The target was a Knr4/Smi1-like domain-containing protein from Bacilli.

Target sequence: MWKENLNRVKKIEESYGDKINRGATNDEIAKFTKKIKKDLNIEFPKGYIEILKEINGLDFNGFVLYGVDEELMENRENIEQRVYGAIEYNEIWYDVEENKAYIFLGESNVSWYVYEKKTKLYWELDNPSGSEMYSFKKFSELFDKMLNDSLL

Starting nanobody, numbered sequentially along the chain: QVQLVESGGGLVQAGGSLRLSCAASGFTISEYITYWYRQAPGKEREWVAAIYPYSTATRYADSVKGRFTISRDNAKNTVYLQMNSLKPEDTAVYYCNVRPFRISANREEYWGQGTQVTVSA

Modelled complex:
Amino acid sequence: MWKENLNRVKKIEESYGDKINRGATNDEIAKFTKKIKKDLNIEFPKGYIEILKEINGLDFNGFVLYGVDEELMENRENIEQRVYGAIEYNEIWYDVEENKAYIFLGESNVSWYVYEKKTKLYWELDNPSGSEMYSFKKFSELFDKMLNDSLL
Amino acid sequence: QVQLVESGGGLVQAGGSLRLSCAASGFTISEYITYWYRQAPGKEREWVAAIYPYSTATRYADSVKGRFTISRDNAKNTVYLQMNSLKPEDTAVYYCNVRPFRISANREEYWGQGTQVTVSA
Repeated sequence: MWKENLNRVKKIEESYGDKINRGATNDEIAKFTKKIKKDLNIEFPKGYIEILKEINGLDFNGFVLYGVDEELMENRENIEQRVYGAIEYNEIWYDVEENKAYIFLGESNVSWYVYEKKTKLYWELDNPSGSEMYSFKKFSELFDKMLNDSLL
Repeated sequence: QVQLVESGGGLVQAGGSLRLSCAASGFTISEYITYWYRQAPGKEREWVAAIYPYSTATRYADSVKGRFTISRDNAKNTVYLQMNSLKPEDTAVYYCNVRPFRISANREEYWGQGTQVTVSA
């Protein structure tokens, strides 16, 4: 269950004097969804959005969950961790046309965490070969795997 | 011909600073994600920092956050690692690695030969 692994991550961060981010608000999500549709003509998958309502981005042991870009957040002074903005990073990814087959949701130095537009599957891809390592029907399953790997 | 050449390593006392360089030839380094790794004797190679293509976006290992800064000079086709407040545990061979920032079946990456950093107590 991803919530159990997230709680373990939270306790580790607290032991270093850090805190994980709050969830994004519905208003922040609305701005986020509108902006990426305007800028990149994509729509974030629902499962990813639901996770962002619980935690707006994560940066733990080199494992990164992209979140609602900081420029779109309310009360930015209350952000516990830097948020790697999903719009900003997908703009970088989309400088390469072949990357547009996916929506990028996170990364590490060994993996890319993506949603495949055609199949509506979530993937963990190998960094840098792009080989399809693991697939998931639900974002929560991909996120749980990412969290479990970050704790090893 | 494609090459990555690291330089700038050396011996420094704890608390000191060094600046490593990773000079690329034969390709445009800003089109790739560039990583710094390090490997201490008897240990596995450890990721240190990353700089993303076409931007100034960066990431750091927790062990070096606030002390190390990765940067890129596009005109010189070179990536740097500024290392401040050095500790003996930073002693390692530092490697520059570039990888494509694209989804493909190709396993295209380049490594430099490494540069030794030694931090004395």

Every structure and every effect on binding reported here was computed, not measured.

The Tyr54Asn mutant was built from the starting design and was predicted to be the stronger binder. In the binder's CDR2, Tyr54 had rested against the target's helical Asp95, which the shorter Asn only grazed. A large ring beside that carboxylate was apparently dispensable, although the contacts did not explain the gain. This mutant became the baseline.

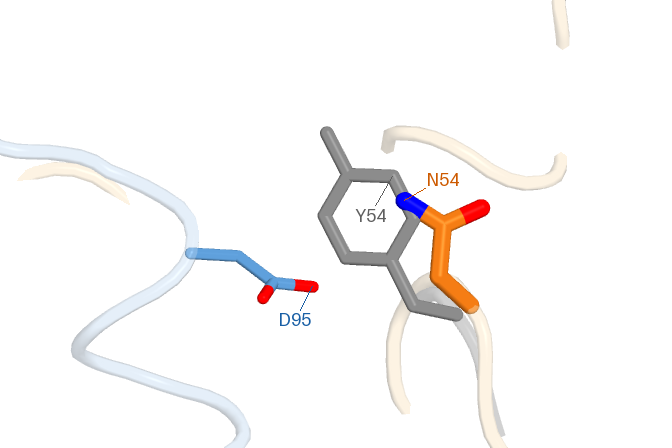
Tyr54Asn beside the target's Asp95, with the old side chain in gray, the new one in orange and target residues in blue. The close-ups each come from a single predicted structure, whose polar contacts are dashed; the text follows the consensus of the predictions, so the two can differ.

With Pro100Ile, the binder was expected to bind far worse. Pro100 in CDR3 had only brushed the target's Trp112, yet the mutant could not be placed reliably on the target. Proline restricts the backbone, so its value may have lain in shaping the loop for its neighbors.

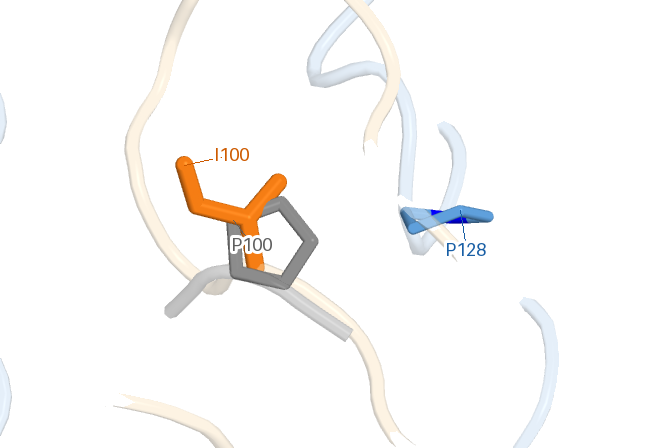
Pro100Ile near the target's Pro128.

The binder was next modified by Asn54Lys+Ala57Tyr, and its predicted affinity fell sharply. In CDR2, Asn54 had skimmed the target's Asp95 and Ala57 had sat against its Tyr89. No dependable binding mode emerged. A ring might have been too large for the alanine's space, but the two substitutions were not tested separately.

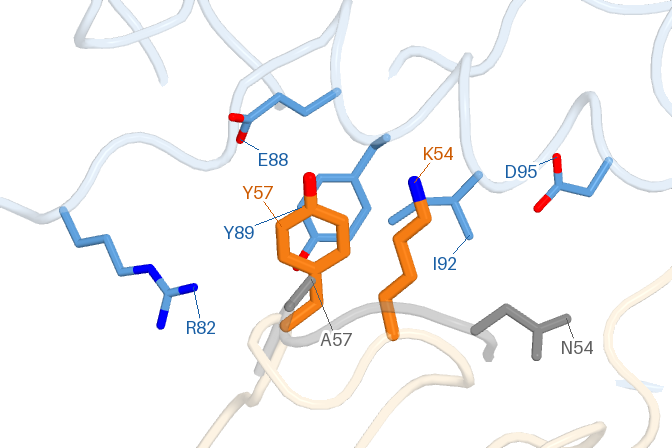
Asn54Lys+Ala57Tyr with the target's Arg82, Glu88, Tyr89, Ile92 and Asp95.

In terms of predicted binding, Tyr35Phe+Phe101Trp was a large step backward. Tyr35 in CDR1 had hydrogen-bonded to the target's Asn127. Phe101 in CDR3 had lain against the target's Ile92 and Trp93, with its backbone bonded to Asn99. The mutant's placement was uncertain, and either the missing hydroxyl or the bulkier ring could have been responsible.

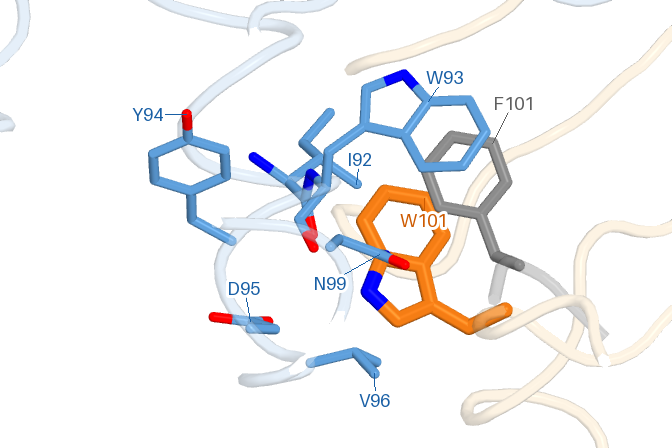
Phe101Trp, overlaid on the baseline pose, with the target's Ile92, Trp93, Val96 and Asn99.

Relative to the baseline, Phe101Val made the modelled interaction much weaker and left no convincing complex. Valine kept this CDR3 position nonpolar, but was probably too short to cover the target's Ile92 and Trp93 as the phenyl ring had.

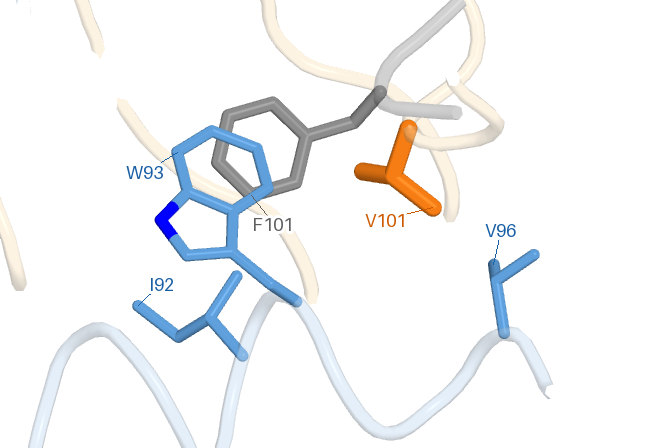
Phe101Val with the target's Ile92, Trp93 and Val96.

Within CDR3, Arg99Gln+Ile103Asp greatly decreased the binder's predicted affinity. Arg99 had hydrogen-bonded to the target's Asn127 and Asn109 backbone while lying against Pro128. Ile103 had nestled among the target's Asn99, Tyr102, Phe104 and Trp112, with a backbone bond to Asn99. The mutant found no reliable orientation. Glutamine lacks arginine's reach and charge, and aspartate is costly to bury among aromatic rings, so both may have contributed.

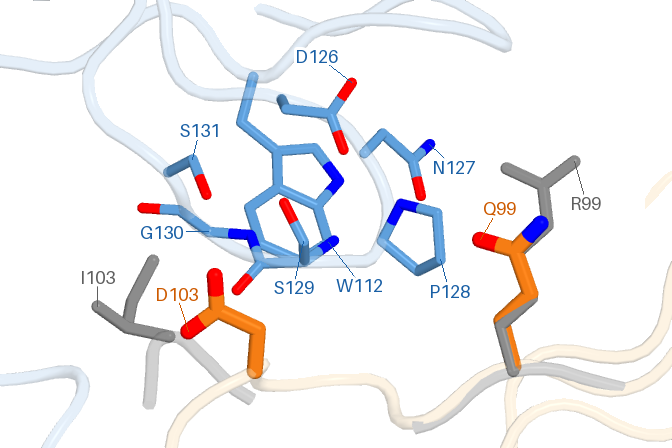
Arg99Gln+Ile103Asp, overlaid on the baseline pose, with the target's Trp112 and Asp126 through Ser131.

The Pro100Leu+Arg107Pro mutant, also altered in CDR3, was predicted to be a weaker binder than the baseline. Leu100 grazed the target's Pro128 instead of Trp112, while Pro107 kept the arginine's contact with Ser129 and added Pro128. The binder's Ile33 and Tyr52 gained contact with the target's Trp93. However, its Phe101 lost both Ile92 and the backbone bond to Asn99, and its Arg102 came away from Glu98. Moving a proline along the loop may have displaced these residues.

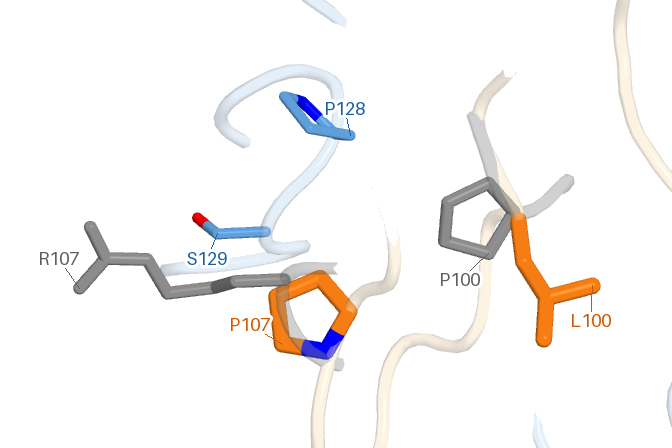
Pro100Leu+Arg107Pro with the target's Pro128 and Ser129.

With Ser55Gln+Arg99Pro, binding was expected to be far worse, and no trustworthy complex was obtained. Ser55 in CDR2 had sat against the target's Ile92, where glutamine would need more room. In CDR3, proline could not supply Arg99's hydrogen bonds to the target's Asn109 and Asn127, and might also have bent the loop. Neither effect was isolated.

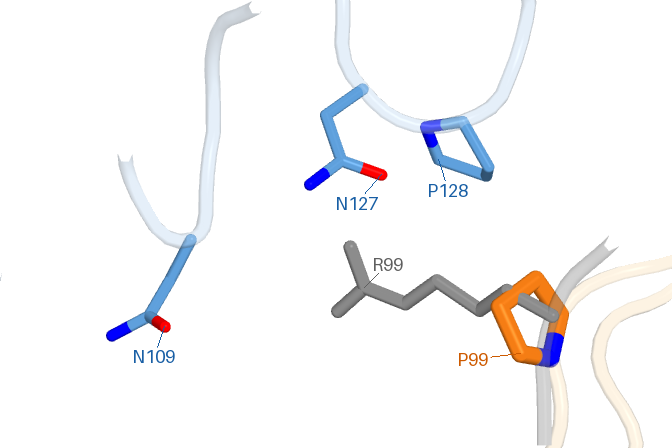
Arg99Pro, overlaid on the baseline pose, with the target's Asn109, Asn127 and Pro128.

When the binder was modified by Arg99Asp+Pro100Lys, its computed affinity dropped steeply, and its position on the target was unresolved. A short acid replaced the long hydrogen-bond donor that had reached the target's Asn109 and Asn127, and the adjacent proline's constraint went too. A positive charge moved one place along CDR3 evidently did not compensate.

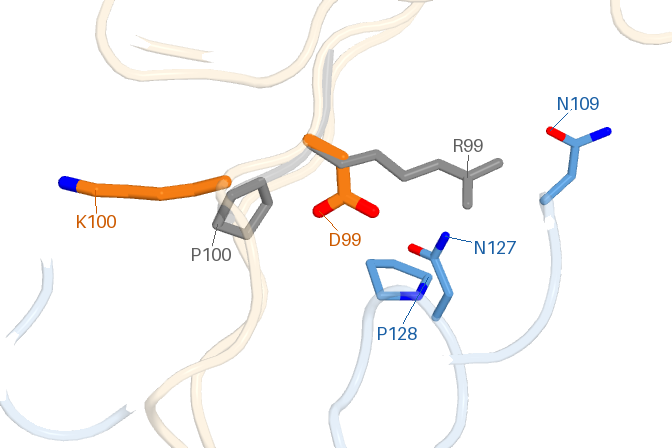
Arg99Asp+Pro100Lys, overlaid on the baseline pose, with the target's Asn109, Asn127 and Pro128.

For predicted binding, Pro53Val was a major setback. Pro53 in CDR2 had pressed against the target's Ile92, and the mutant had no well-defined docking position. Since valine is also small and nonpolar, the proline's shape or its hold on the backbone probably mattered.

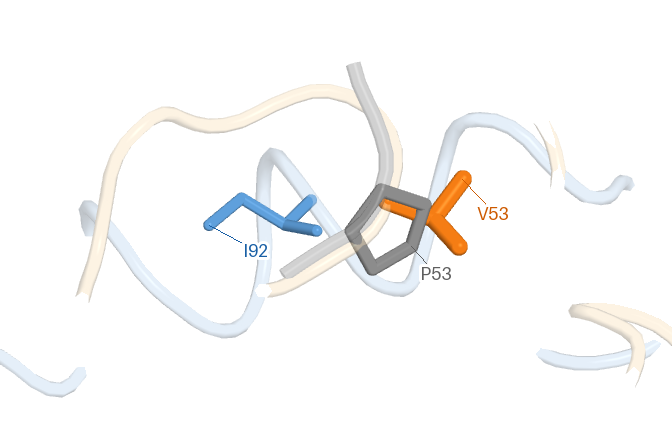
Pro53Val, overlaid on the baseline pose, with the target's Ile92.

Compared with the baseline, Arg99Lys made the predicted interaction weaker. Lysine kept the hydrogen bond to the target's Asn109 backbone and the contact with Pro128, but lost the bond to Asn127. The binder's Tyr52 and Pro53 also slipped off the target's Ile92. Charge alone seemed insufficient, perhaps because arginine's broad guanidinium group can bridge partners that a single amine cannot.

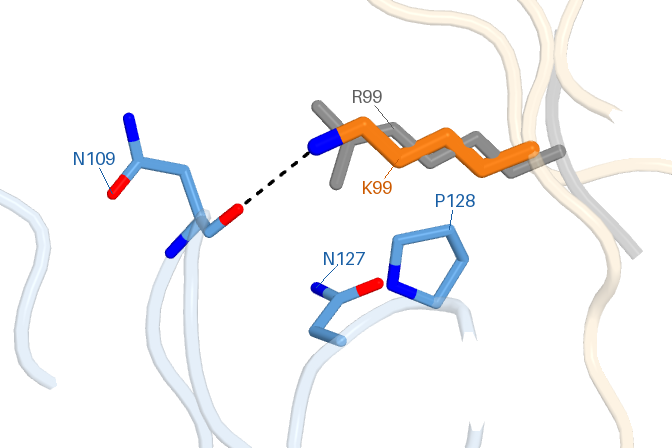
Arg99Lys with the target's Asn109, Asn127 and Pro128.

Within CDR3, Arg102Lys+Ser104Asn increased the binder's predicted affinity. Lys102 still lay against the target's Val96 and Glu98, but lacked the arginine's salt bridge to Glu98. Ser104 had hydrogen-bonded to the same glutamate, whereas Asn104 made only glancing contact with it and with the target's Ser129. With two polar interactions gone, the contacts did not account for the gain. Both substitutions were carried into the new baseline.

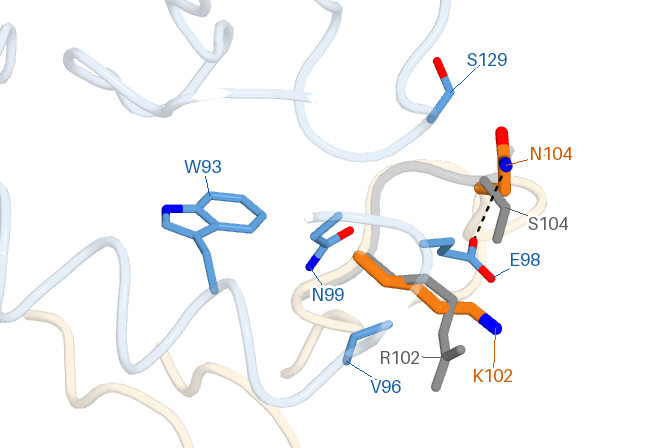
Arg102Lys+Ser104Asn with the target's Trp93, Val96, Glu98, Asn99 and Ser129.

The Ile103Val+Asn106Gly mutant, built on that baseline, was predicted to bind more strongly. Val103 preserved the isoleucine's contacts with the target's Glu98, Asn99, Tyr102 and Phe104, including the backbone bond to Asn99. Asn106 had had no consistent partner, and Gly106 just reached the target's Pro128 and Ser129. Between them, the binder's Asn104 and Ala105 formed new main-chain hydrogen bonds with the Ser129 backbone. A more flexible glycine or a smaller valine may have let CDR3 settle against this target loop. The pair joined the baseline.

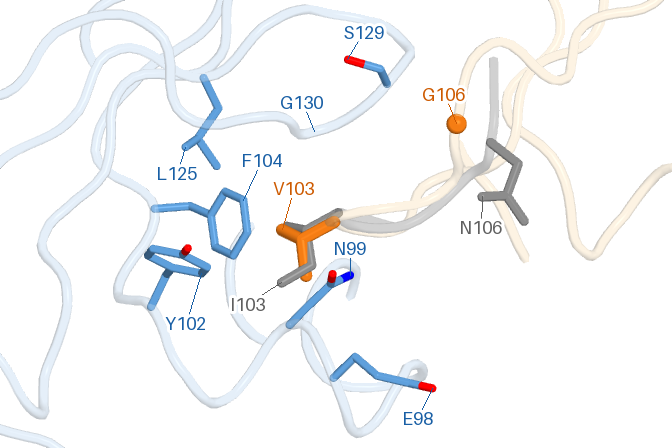
Ile103Val+Asn106Gly with the target's Glu98, Asn99, Tyr102, Phe104, Leu125 and Ser129.

With Tyr52Glu+Phe101Tyr, the binder was expected to bind much worse, and it could not be docked with any certainty. Tyr52 in CDR2 had lain against the target's Tyr89, Ile92 and Glu107, hydrogen-bonding to the last. Glutamate removed that ring and would have put like charges together. The hydroxyl added at binder position 101 might also have fitted poorly by the target's Ile92 and Trp93.

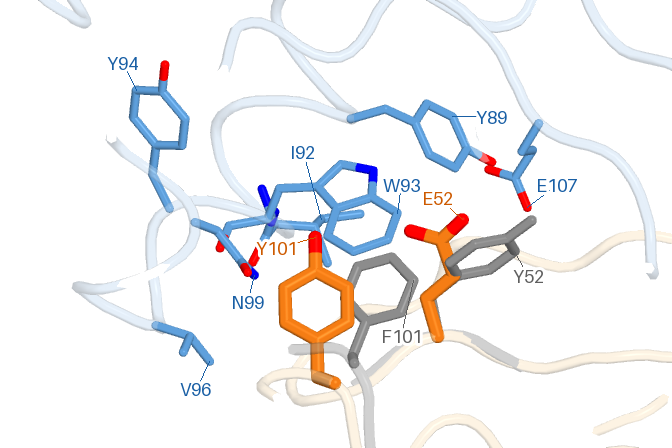
Tyr52Glu+Phe101Tyr, overlaid on the baseline pose, with the target's Tyr89, Ile92, Trp93, Asn99 and Glu107.

After modification by Thr58Tyr+Asn104Tyr, the binder's predicted affinity held about steady. In CDR2, Tyr58 kept the threonine's backbone bond to the target's Arg82, leaned on that residue and added a backbone bond to Tyr89. In CDR3, Tyr104 traded the main-chain bond with the target's Ser129 for packing and a hydrogen bond with its Tyr102. Gains and losses may have cancelled, and neither substitution was kept.

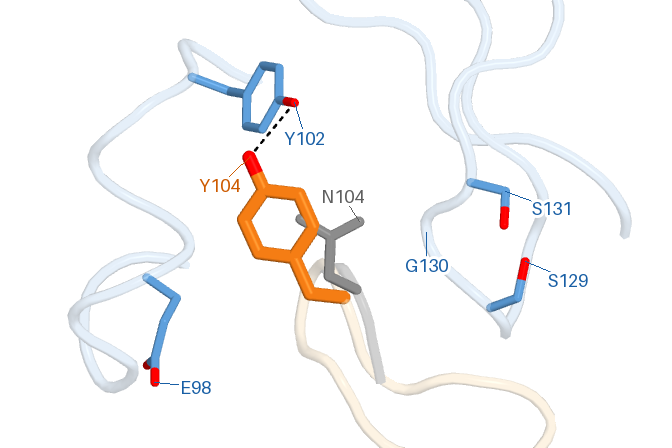
Asn104Tyr with the target's Glu98, Tyr102 and Ser129 through Ser131.

In terms of modelled binding, Tyr35Ser+Phe101Ile was a step down from the baseline. Ser35 lost the tyrosine's hydrogen bond to the target's Asn127 and found no lasting replacement. Ile101 retained the target's Trp93 and the backbone bond to Asn99, but no longer reached Ile92. The loss was milder than with Phe101Val, possibly because isoleucine filled more space, though the baseline had also changed.

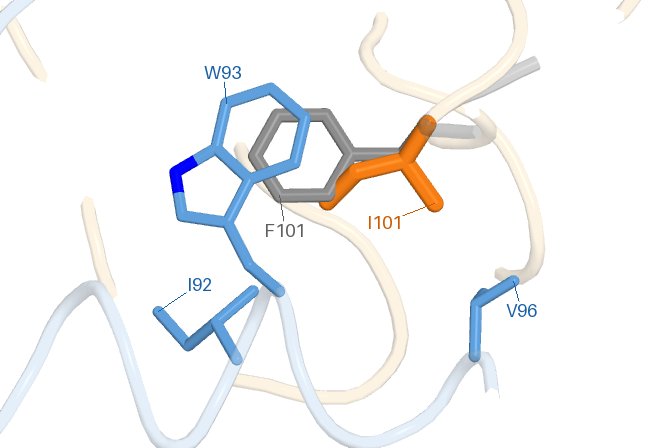
Phe101Ile with the target's Ile92, Trp93 and Val96.

Relative to the baseline, Arg59Phe made the predicted interaction far weaker. Arg59 in CDR2 had rested on the target's Tyr84, formed a salt bridge with Glu107 and hydrogen-bonded to Asn109. Phe59 packed against the target's Val64, Tyr84, Tyr89 and Glu107 but made neither polar interaction, and the binder's Ser55 lost contact with Ile92. Broader packing apparently could not make up for depriving Glu107 of its countercharge.

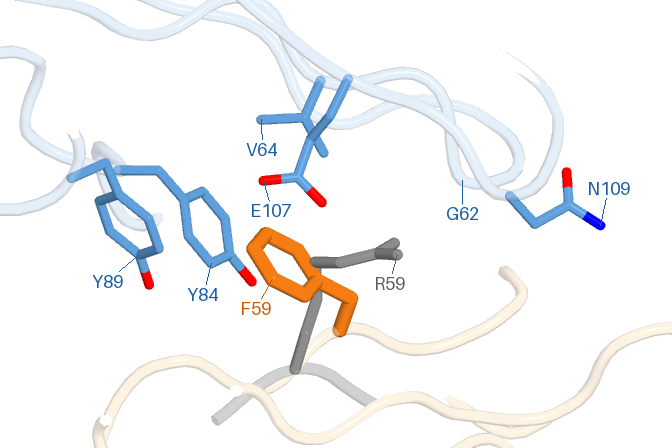
Arg59Phe with the target's Gly62, Val64, Tyr84, Tyr89, Glu107 and Asn109.

In CDR3, Phe101His markedly decreased the binder's computed affinity, leaving no credible binding mode. Histidine kept a flat ring, but a smaller and more polar one, probably a poor match for the nonpolar surface of the target's Ile92 and Trp93.

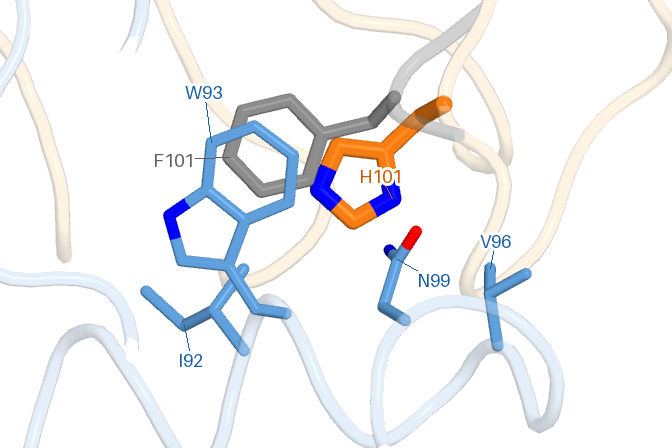
Phe101His, overlaid on the baseline pose, with the target's Ile92, Trp93, Val96 and Asn99.

The best design overall carried Tyr54Asn+Arg102Lys+Ile103Val+Ser104Asn+Asn106Gly. It was predicted to bind far better than the starting nanobody, with a confidently modelled interface.

Final sequence: QVQLVESGGGLVQAGGSLRLSCAASGFTISEYITYWYRQAPGKEREWVAAIYPNSTATRYADSVKGRFTISRDNAKNTVYLQMNSLKPEDTAVYYCNVRPFKVNAGREEYWGQGTQVTVSA

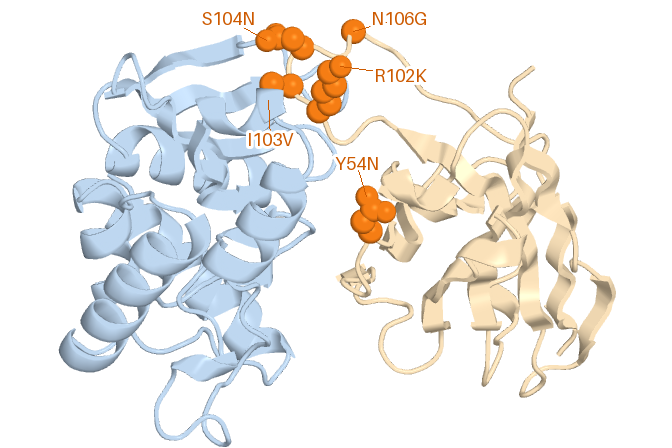
The whole final complex, with the target in pale blue, the binder in pale orange and side chains that differ from the start as orange spheres.

Against this target, the predictions favored nonpolar rings on the helical patch of Tyr89, Ile92 and Trp93, supplied by the binder's Tyr52, Pro53 and Phe101, with small neighbors at 55 and 57. No mutant with a smaller, larger or more polar residue at binder position 101 matched phenylalanine, though only valine and histidine were tested alone. Position 103 suited a branched nonpolar side chain against the target's Tyr102 and Phe104.

The favored polar contacts were specific. The binder needed Arg59 opposite the target's Glu107, and Arg99 by Asn127 and Pro128. Its Tyr35 also bonded to Asn127, though that tyrosine was never changed alone. In the final model, the binder's Lys102, Arg107 and framework Lys65 formed salt bridges with the target's Glu98, Asp126 and Asp59, respectively. The predictions also favored a compact Asn at 54, and a CDR3 with Val103 and Gly106 whose backbone paired with the target's Ser129.

They argued against replacing Pro53 or Pro100, exchanging Arg99 even for lysine, or trading Arg59's salt bridge for extra packing. Acids at binder positions 52, 99 and 103 also looked best avoided, although each was tried only alongside another substitution.